The target is a bacterial TNase-like domain-containing protein.

Target sequence: MKKILLIAFLSALSLATKAGGTHPVGFVKRILSPNMLEIELSEGVIKFEILGPDFSQIDSNCSSSLLVQEYCGYIEEIVGNRLVGVALEDASGDLLKGDLTFNGTSLALLLIRDGYLRANTRHNVNHALLIAEEEARCLYKGIWANRRGELEYEKSCMGR

Starting minibinder: MARIVKIQEVTKNGEKRYLIIFEEDGEKFIFPALLPKEEAKRAYAEYPPASEDPDSFEEFVRRN

Co-folded model of the target and the binder:
């Protein structure tokens, strides 16, 4: 009987082909760094790296400054102990990488839309994240707050 | 049809568990439980990778 339950679950996995937050994987157990966290599965924990935002603009140590401390605290507040889905992007090594999904949204999207980070433009560029960055930029959120009054910047938003 | 594209061995307190990653329609999915070896082997047999000459379970895990 248990083998049939496993097969039935795996067969139902096709219903979660759009794993954008309707197929939970586990709970975010701990924030290890701005872009790395632990996810608790049924019988263990895995490490997971967030892709999408450009993390080169933030120190990898959550204790390094008040700003980074606030950032890591924000991540903890929105996903800490939350049931999340996973959009896998890279599974080639021991460290799995991609995005976390919940409540019809994603962690990468929220970070960029709220002006904490820019979208990554180097590899596997995600159009939705570029749109979120443009919105954050033109609403002067977070890292964009001090760009008001710059001519080239203002022109890029006026066609909205 | 779902098929296994990766099995990652995780060791905790001297016990081995297996994370299984499936692929269907070009998208990859994490099975939301770390399986004991025998359950992982059964899953591997039921959803083998797309290969004319698939590795044994042990070889597939080692190639990670």

All structures here are modelled, and all effects on binding are predicted from them rather than measured.

Problem. True or false: with E27R/I30V/L34H/Y47W, the binder is predicted to bind less well than the template, meaning the best design so far.

Solution. True, far less well, and no reliable pose emerges. The template's Ile30 rests on the target's Val25, Val86, Leu88 and Leu96, and its Leu34 on the target's Leu41, Glu43 and Gly44. A smaller valine and a polar histidine may fit these sites poorly.

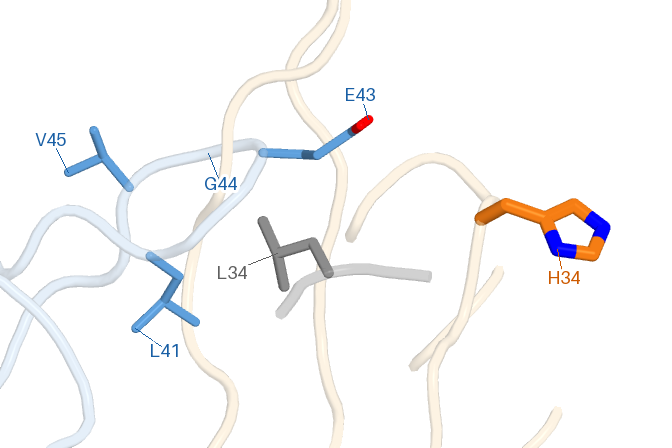
L34H, laid onto the template's pose, near the target's Leu41 and Glu43, with the old side chain gray, the new one orange and target residues blue. In every panel, a dashed line is a polar contact in that particular model; the description keeps to bonds found in a majority of the models.

Problem. Does K6M/E27S/F29I/R42F weaken the predicted hold on the target?

Solution. Yes, greatly, and the binder's placement becomes uncertain. Its Lys6 hydrogen-bonds to the backbone of the target's Ala91 and Gly93, which methionine's side chain cannot do. Isoleucine also replaces a ring lying against the target's Leu13 and Thr17.

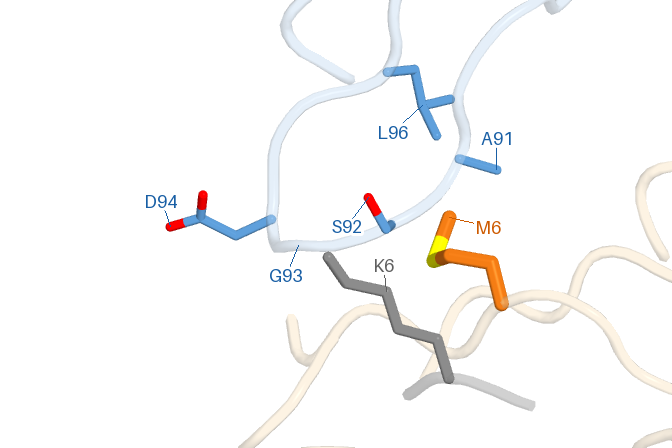
K6M beside the target's Ala91 and Gly93.

Problem. Label K6Q/I21Q/I30L/E46S as a gain, a loss or neutral for predicted binding.

Solution. A large loss, with no dependable pose. Binder position 6 loses its charge, and polar glutamine replaces Ile21, which sits against the target's nonpolar Leu88 and Leu96. Either could contribute.

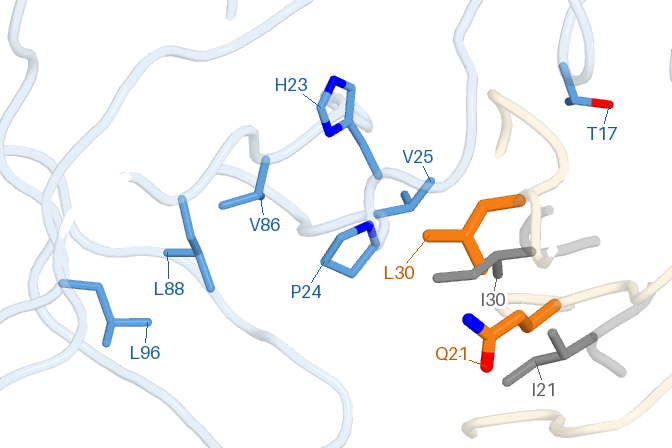
I30L and I21Q near the target's Val25, Val86, Leu88 and Leu96.

Problem. True or false: Q8M/E27R/K28L/I30F lowers predicted binding.

Solution. False; it improves, and this variant becomes the template. In the binder's first strand, Met8 gives up glutamine's hydrogen bond to the target's Asp94 but stays against that residue and reaches Leu96 too. In the third strand, Arg27 bonds to the backbone of the target's Thr17, which glutamate only grazed. Leu28 settles on the target's Leu88 and Asp90, where lysine made little contact. Phe30 keeps the target's Val86 and trades Val25, Leu88 and Leu96 for Pro24 and Leu41. Better nonpolar coverage plausibly helps, though no substitution is tested alone.

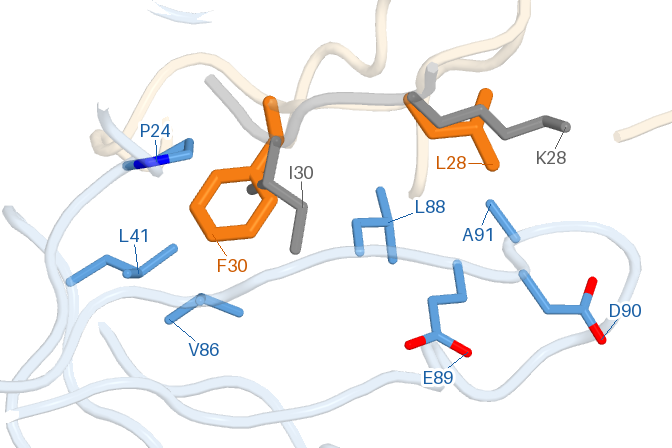
I30F and K28L with the target's Pro24, Leu41, Val86, Leu88 and Asp90.

Problem. Does L28M/F30M/F31L/Y47F loosen the modelled grip?

Solution. Yes, and the template stays. The binder's Met28 spreads to the target's Glu89 and Ala91, while Met30 exchanges Pro24 and Val86 on the target for Val25, Ile46 and Leu88. Binder Leu31 shifts from the target's Leu6 to Leu10, and a backbone hydrogen bond to the target's Ser42 disappears. Flexible chains may fill these sites less snugly than rings, despite their reach.

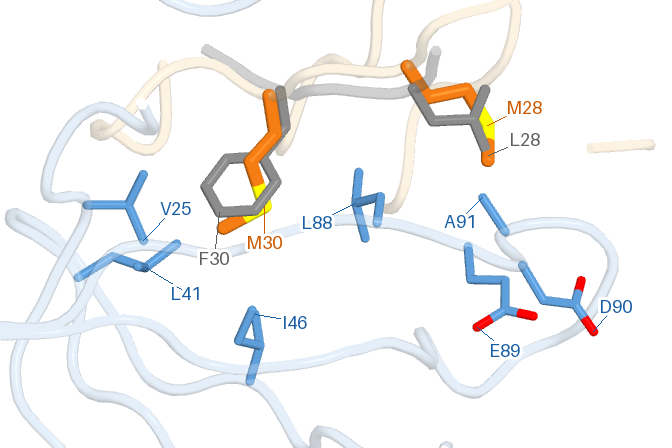
F30M and L28M with the target's Val25, Leu41, Ile46 and Leu88.

Problem. For predicted binding, is I21A/L28H/F29W/A43K a gain, a loss or neutral?

Solution. A large loss, leaving the pose unresolved. Alanine shortens the binder side chain touching the target's Ala91, and histidine brings polarity to the target's Leu88. Tryptophan may crowd the binder's Phe29 site against the target's Leu10, Leu13 and Pro24.

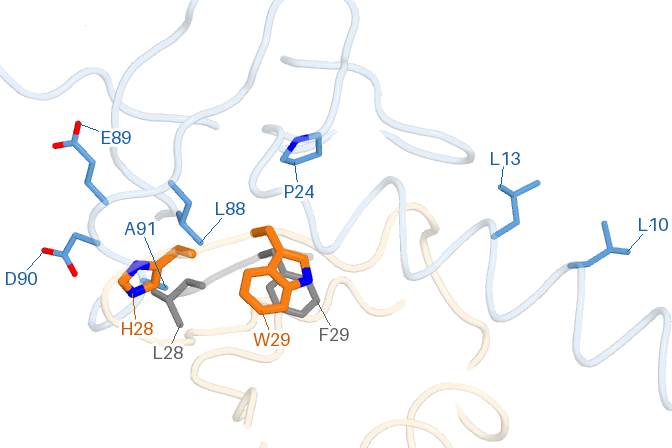
L28H and F29W near the target's Leu10, Leu13, Pro24 and Leu88.

Problem. True or false: V10Y/R17N/F31M/E46D is expected to bind less well than the template.

Solution. True, by a wide margin. The binder's Asn17 loses arginine's salt bridge to the target's Glu43, but Asp46 forms one with the target's Lys3. Binder Tyr10 meets the target's Ile46 as binder Leu19 leaves it. Met31 keeps the old ring's partners, the target's Leu6 and Phe9. These exchanges do not explain so large a drop.

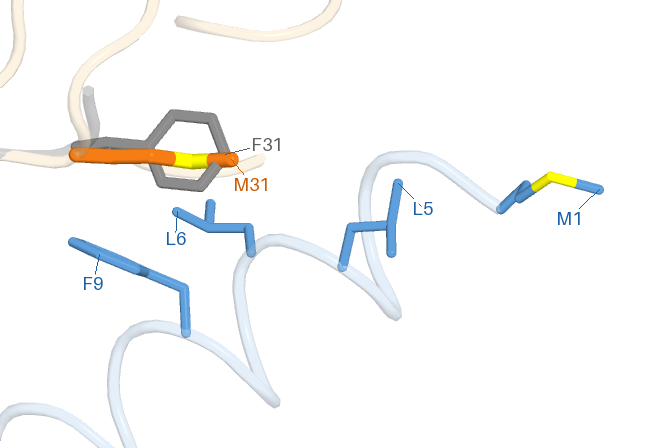
F31M beside the target's Leu6 and Phe9.

Problem. Does K6G/R17H/L19T/E39A reduce the predicted hold?

Solution. Yes, sharply, and the binder cannot be placed with confidence. Glycine removes the side chain that bonds to the target's Ala91 and Gly93. Threonine offers the target's Ile46 less nonpolar surface than leucine does.

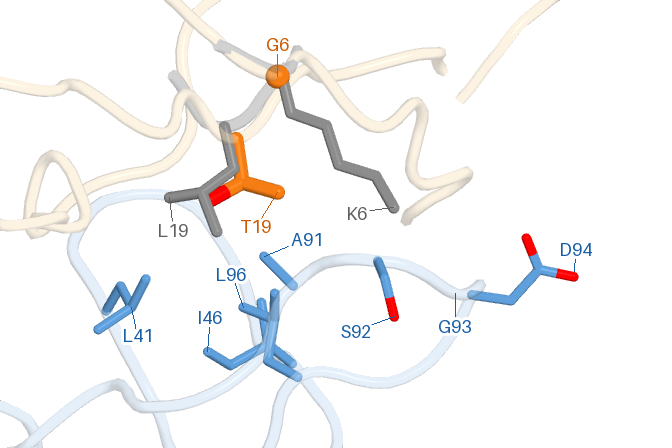
K6G and L19T, laid onto the template's pose, near the target's Ile46, Ala91 and Gly93.

Problem. Label the predicted effect of K6A/R27E/A33G/L34P: gain, loss or neutral.

Solution. A large loss, without a trustworthy pose. The binder's Lys6 and Arg27 both give way to side chains unable to donate hydrogen bonds. Proline, lacking an amide hydrogen, may also disrupt the backbone pairing between the binder's Leu34 and the target's Ser42.

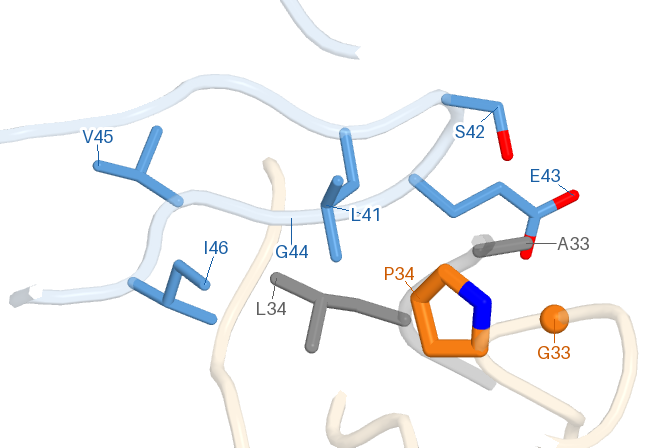
L34P and A33G along the target's Ser42, Glu43 and Gly44.

Problem. True or false: L19N/R27N/L34I/E46S weakens modelled binding.

Solution. True, severely, and no clear pose is found. Polar asparagine replaces the leucine against the target's Ile46, and Asn27 may be too short to reach the target's Thr17. Isoleucine's branching could also hinder the binder loop beside the target's Ser42.

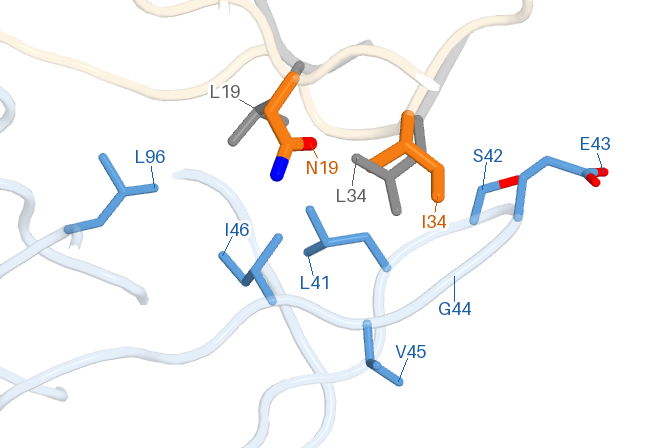
L34I and L19N, laid onto the template's pose, near the target's Ser42, Glu43 and Ile46.

Problem. Does I21V/R27E/A33P/N64A make the predicted hold weaker?

Solution. Yes, much weaker. The binder's Val21 keeps the target's Ala91 and adds Leu88, but Glu27 loses arginine's bond to the target's Thr17. Binder Glu24 lets go of the target's Ser14, and binder Phe29 leaves the target's Leu13 and Pro24. Loosening along the target's helix may outweigh the gains.

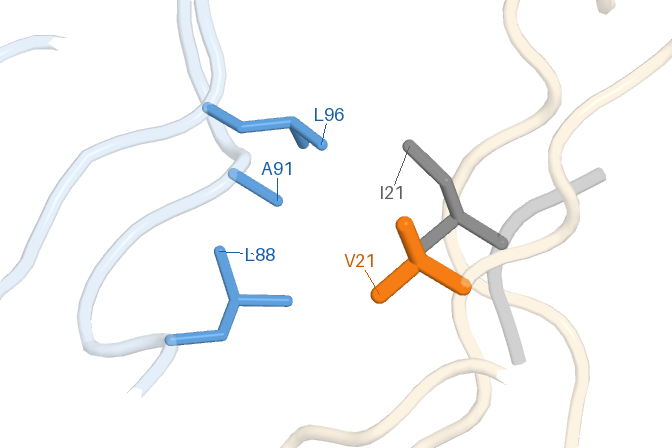
I21V with the target's Leu88, Ala91 and Leu96.

Problem. Classify K12H/I21V/L28R/F30L as a predicted gain, a loss or neutral.

Solution. A large loss, with the binding mode left in doubt. Arginine puts a charge beside the target's Leu88. Leucine may underfill the space that the binder's Phe30 occupies against the target's Pro24, Leu41 and Val86.

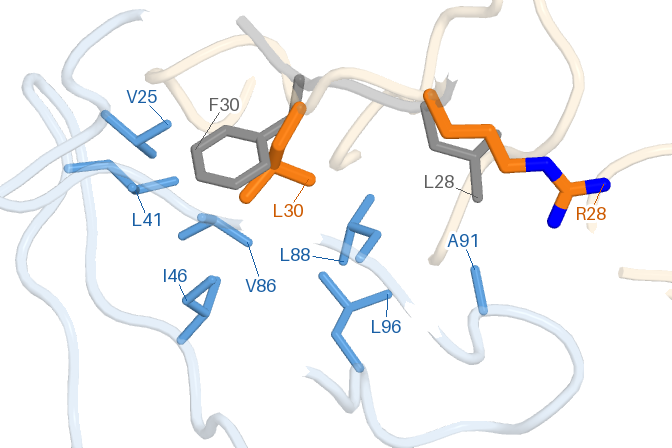
F30L and L28R near the target's Leu41, Val86 and Leu88.

Problem. True or false: K6H/L28E/E46K/Y47L is predicted to bind worse than the template.

Solution. True, far worse, and the pose is unreliable. The binder's Glu28 would face the target's nonpolar Leu88 and like-charged Asp90, and Lys46 could repel the target's Lys3. Histidine also lacks lysine's reach at binder position 6.

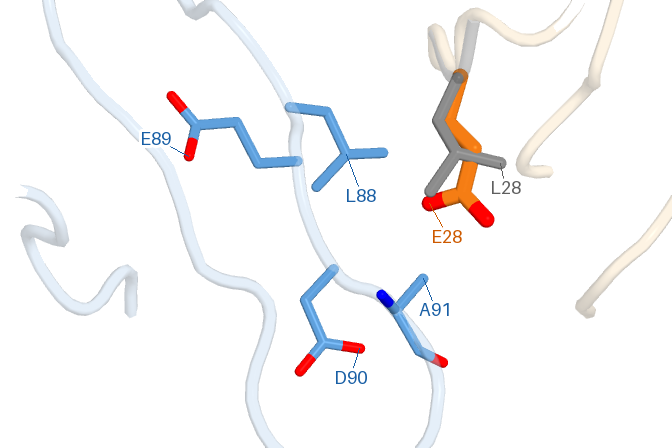
L28E, laid onto the template's pose, near the target's Leu88 and Asp90.

Problem. Does D25A/F31L/P32L/E39A diminish the computed hold?

Solution. Yes, greatly, with no convincing placement. The binder's Phe31 and Pro32 both lie against the target's Phe9. Losing a ring and a rigid proline together may unsettle this loop.

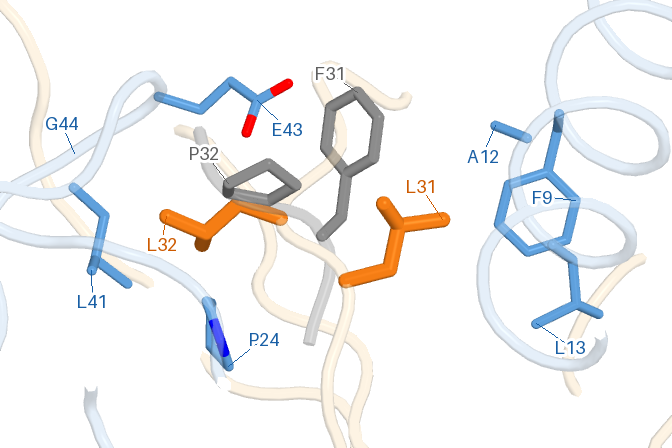
P32L and F31L near the target's Phe9 and Pro24.

Problem. Is F22Y/D25T/R42I/N64M a gain, a loss or neutral in predicted binding?

Solution. A large loss. The pose shifts, and the ring at binder position 22 moves from the target's Leu10 to Leu13. Binder Ile42 gains the target's Leu6, but hydrogen bonds to the target's Ser14 and Thr17 vanish. The added hydroxyl may suit this nonpolar helix face poorly.

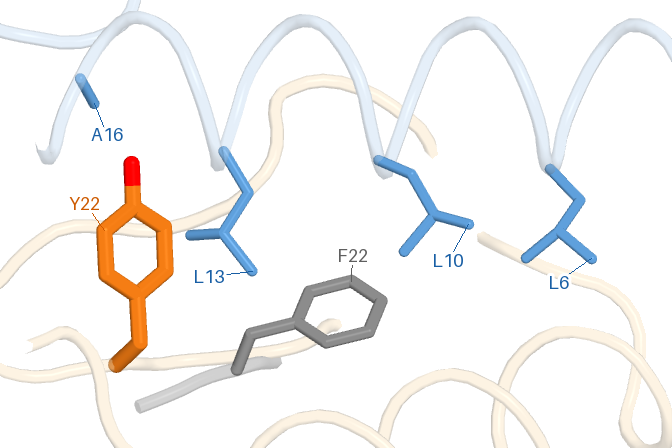
F22Y beside the target's Leu10 and Leu13.

Problem. True or false: R17N/F22Y/E24D/E46G reduces expected binding.

Solution. True, heavily. The binder's Tyr22 again leaves the target's Leu10, this time for Phe9 and Leu13. Binder Asp24, shorter than glutamate, misses the target's Ser14, and links to the target's Lys3, Thr17 and Glu43 fade. The recurrence casts suspicion on Tyr22 without isolating it.

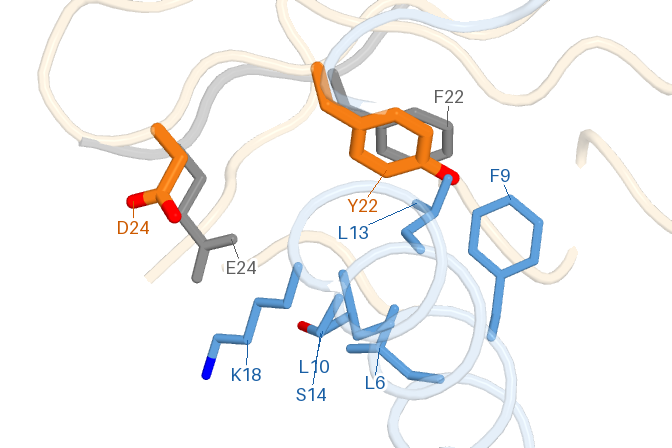
F22Y and E24D with the target's Phe9, Leu10, Leu13 and Ser14.

Problem. Does R27N/F31A/A33N/R42V weaken the modelled hold?

Solution. Yes, drastically, and no pose can be trusted. Alanine strips away the binder ring covering the target's Leu6 and Phe9, probably leaving a gap. Asparagine shortens the side chain reaching the target's Thr17.

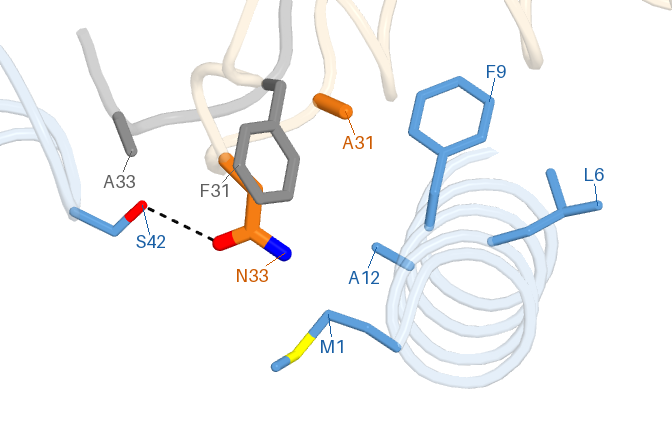
F31A and A33N near the target's Leu6, Phe9 and Ser42.

Problem. Label R17V/L28V/E46N/Y47M as a gain, a loss or neutral for predicted binding.

Solution. A large loss, with placement again uncertain. The binder's Val28 may fall short of the target's Leu88, and Met47 removes a ring from the target's Leu10. Valine at binder position 17 cannot pair with the target's Glu43.

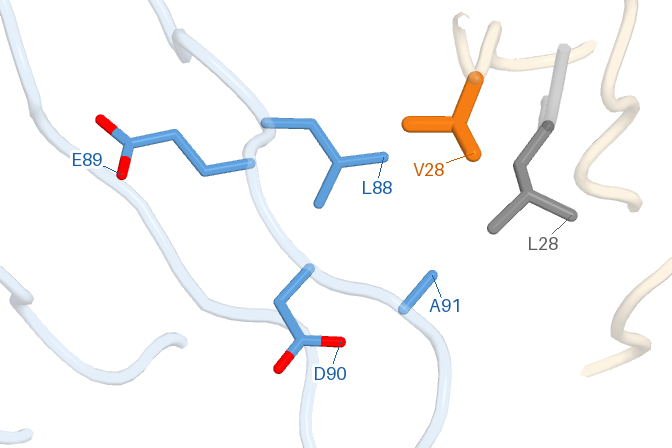
L28V near the target's Leu88 and Asp90.

Problem. True or false: V10G/N13D/F31Y/R42A lowers predicted binding.

Solution. False; it improves, and this variant becomes the template. The binder's Tyr31 keeps a ring against the target's Leu6 and Phe9, while Gly10, Asp13 and Ala42 make no lasting contact. Binder Phe22 gains the target's Leu6, and binder Phe29 gains the target's Phe9. Arg27 moves its hydrogen bond from the target's Thr17 to His23. Binder Arg17 releases the target's Glu43 and binder Leu19 leaves the target's Ile46, so neither pairing appears essential. Fuller coverage of the helix may explain the gain, but no single substitution can claim it.

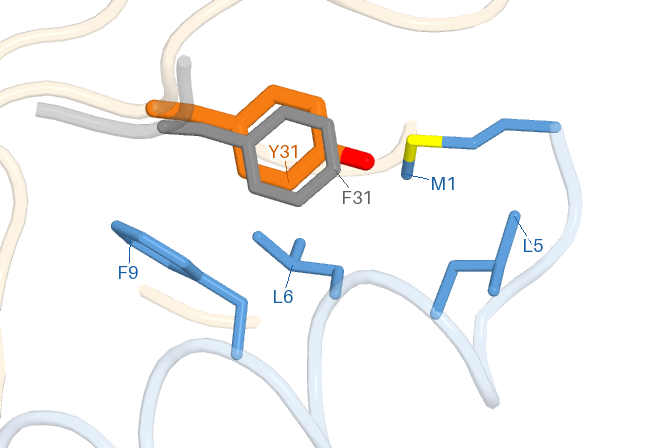
F31Y beside the target's Leu6 and Phe9.

This variant is the best overall, with a confidently modelled interface and far better predicted binding than the start.

Final sequence: MARIVKIMEGTKDGEKRYLIIFEEDGRLFFYPALLPKEEAKAAYAEYPPASEDPDSFEEFVRRN

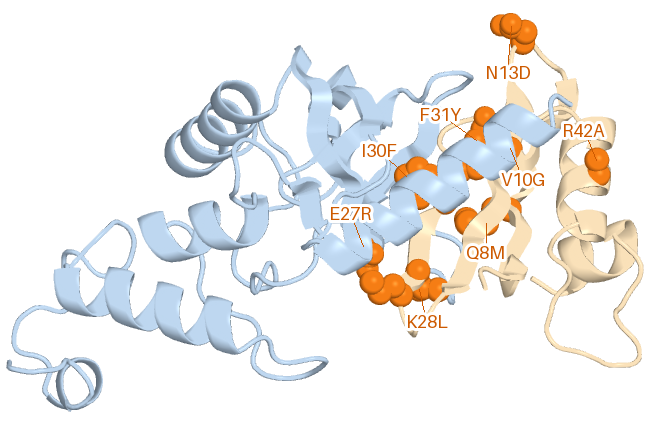
The final complex, with the target pale blue, the binder pale orange and side chains that differ from the start as orange spheres.

The predictions favor aromatic cover for the target's helix at Leu6, Phe9, Leu10 and Leu13, supplied by the binder's Phe22, Phe29, Tyr31 and Tyr47. They favor nonpolar side chains on the neighboring surface: binder Phe30 against the target's Pro24, Leu41, Ile46, Val86 and Leu88, with binder Leu28, Ile21, Met8 and Leu19 covering the target's Leu88, Ala91 and Leu96.

Around these patches, they favor long polar side chains: binder Lys6 to the backbone of the target's Ala91 and Gly93, binder Glu24 to the target's Ser14, and binder Arg27 to the target's His23. The binder loop from Pro32 to Leu34 pairs its backbone with the target's Ser42 and Glu43.

Since substitutions always come in groups, the cautions are inferences. In the binder, the predictions argue against replacing Lys6, losing the rings at 30 or 31, using tyrosine at 22, placing polar or charged residues at 19, 21 or 28, and disturbing Pro32 or Leu34.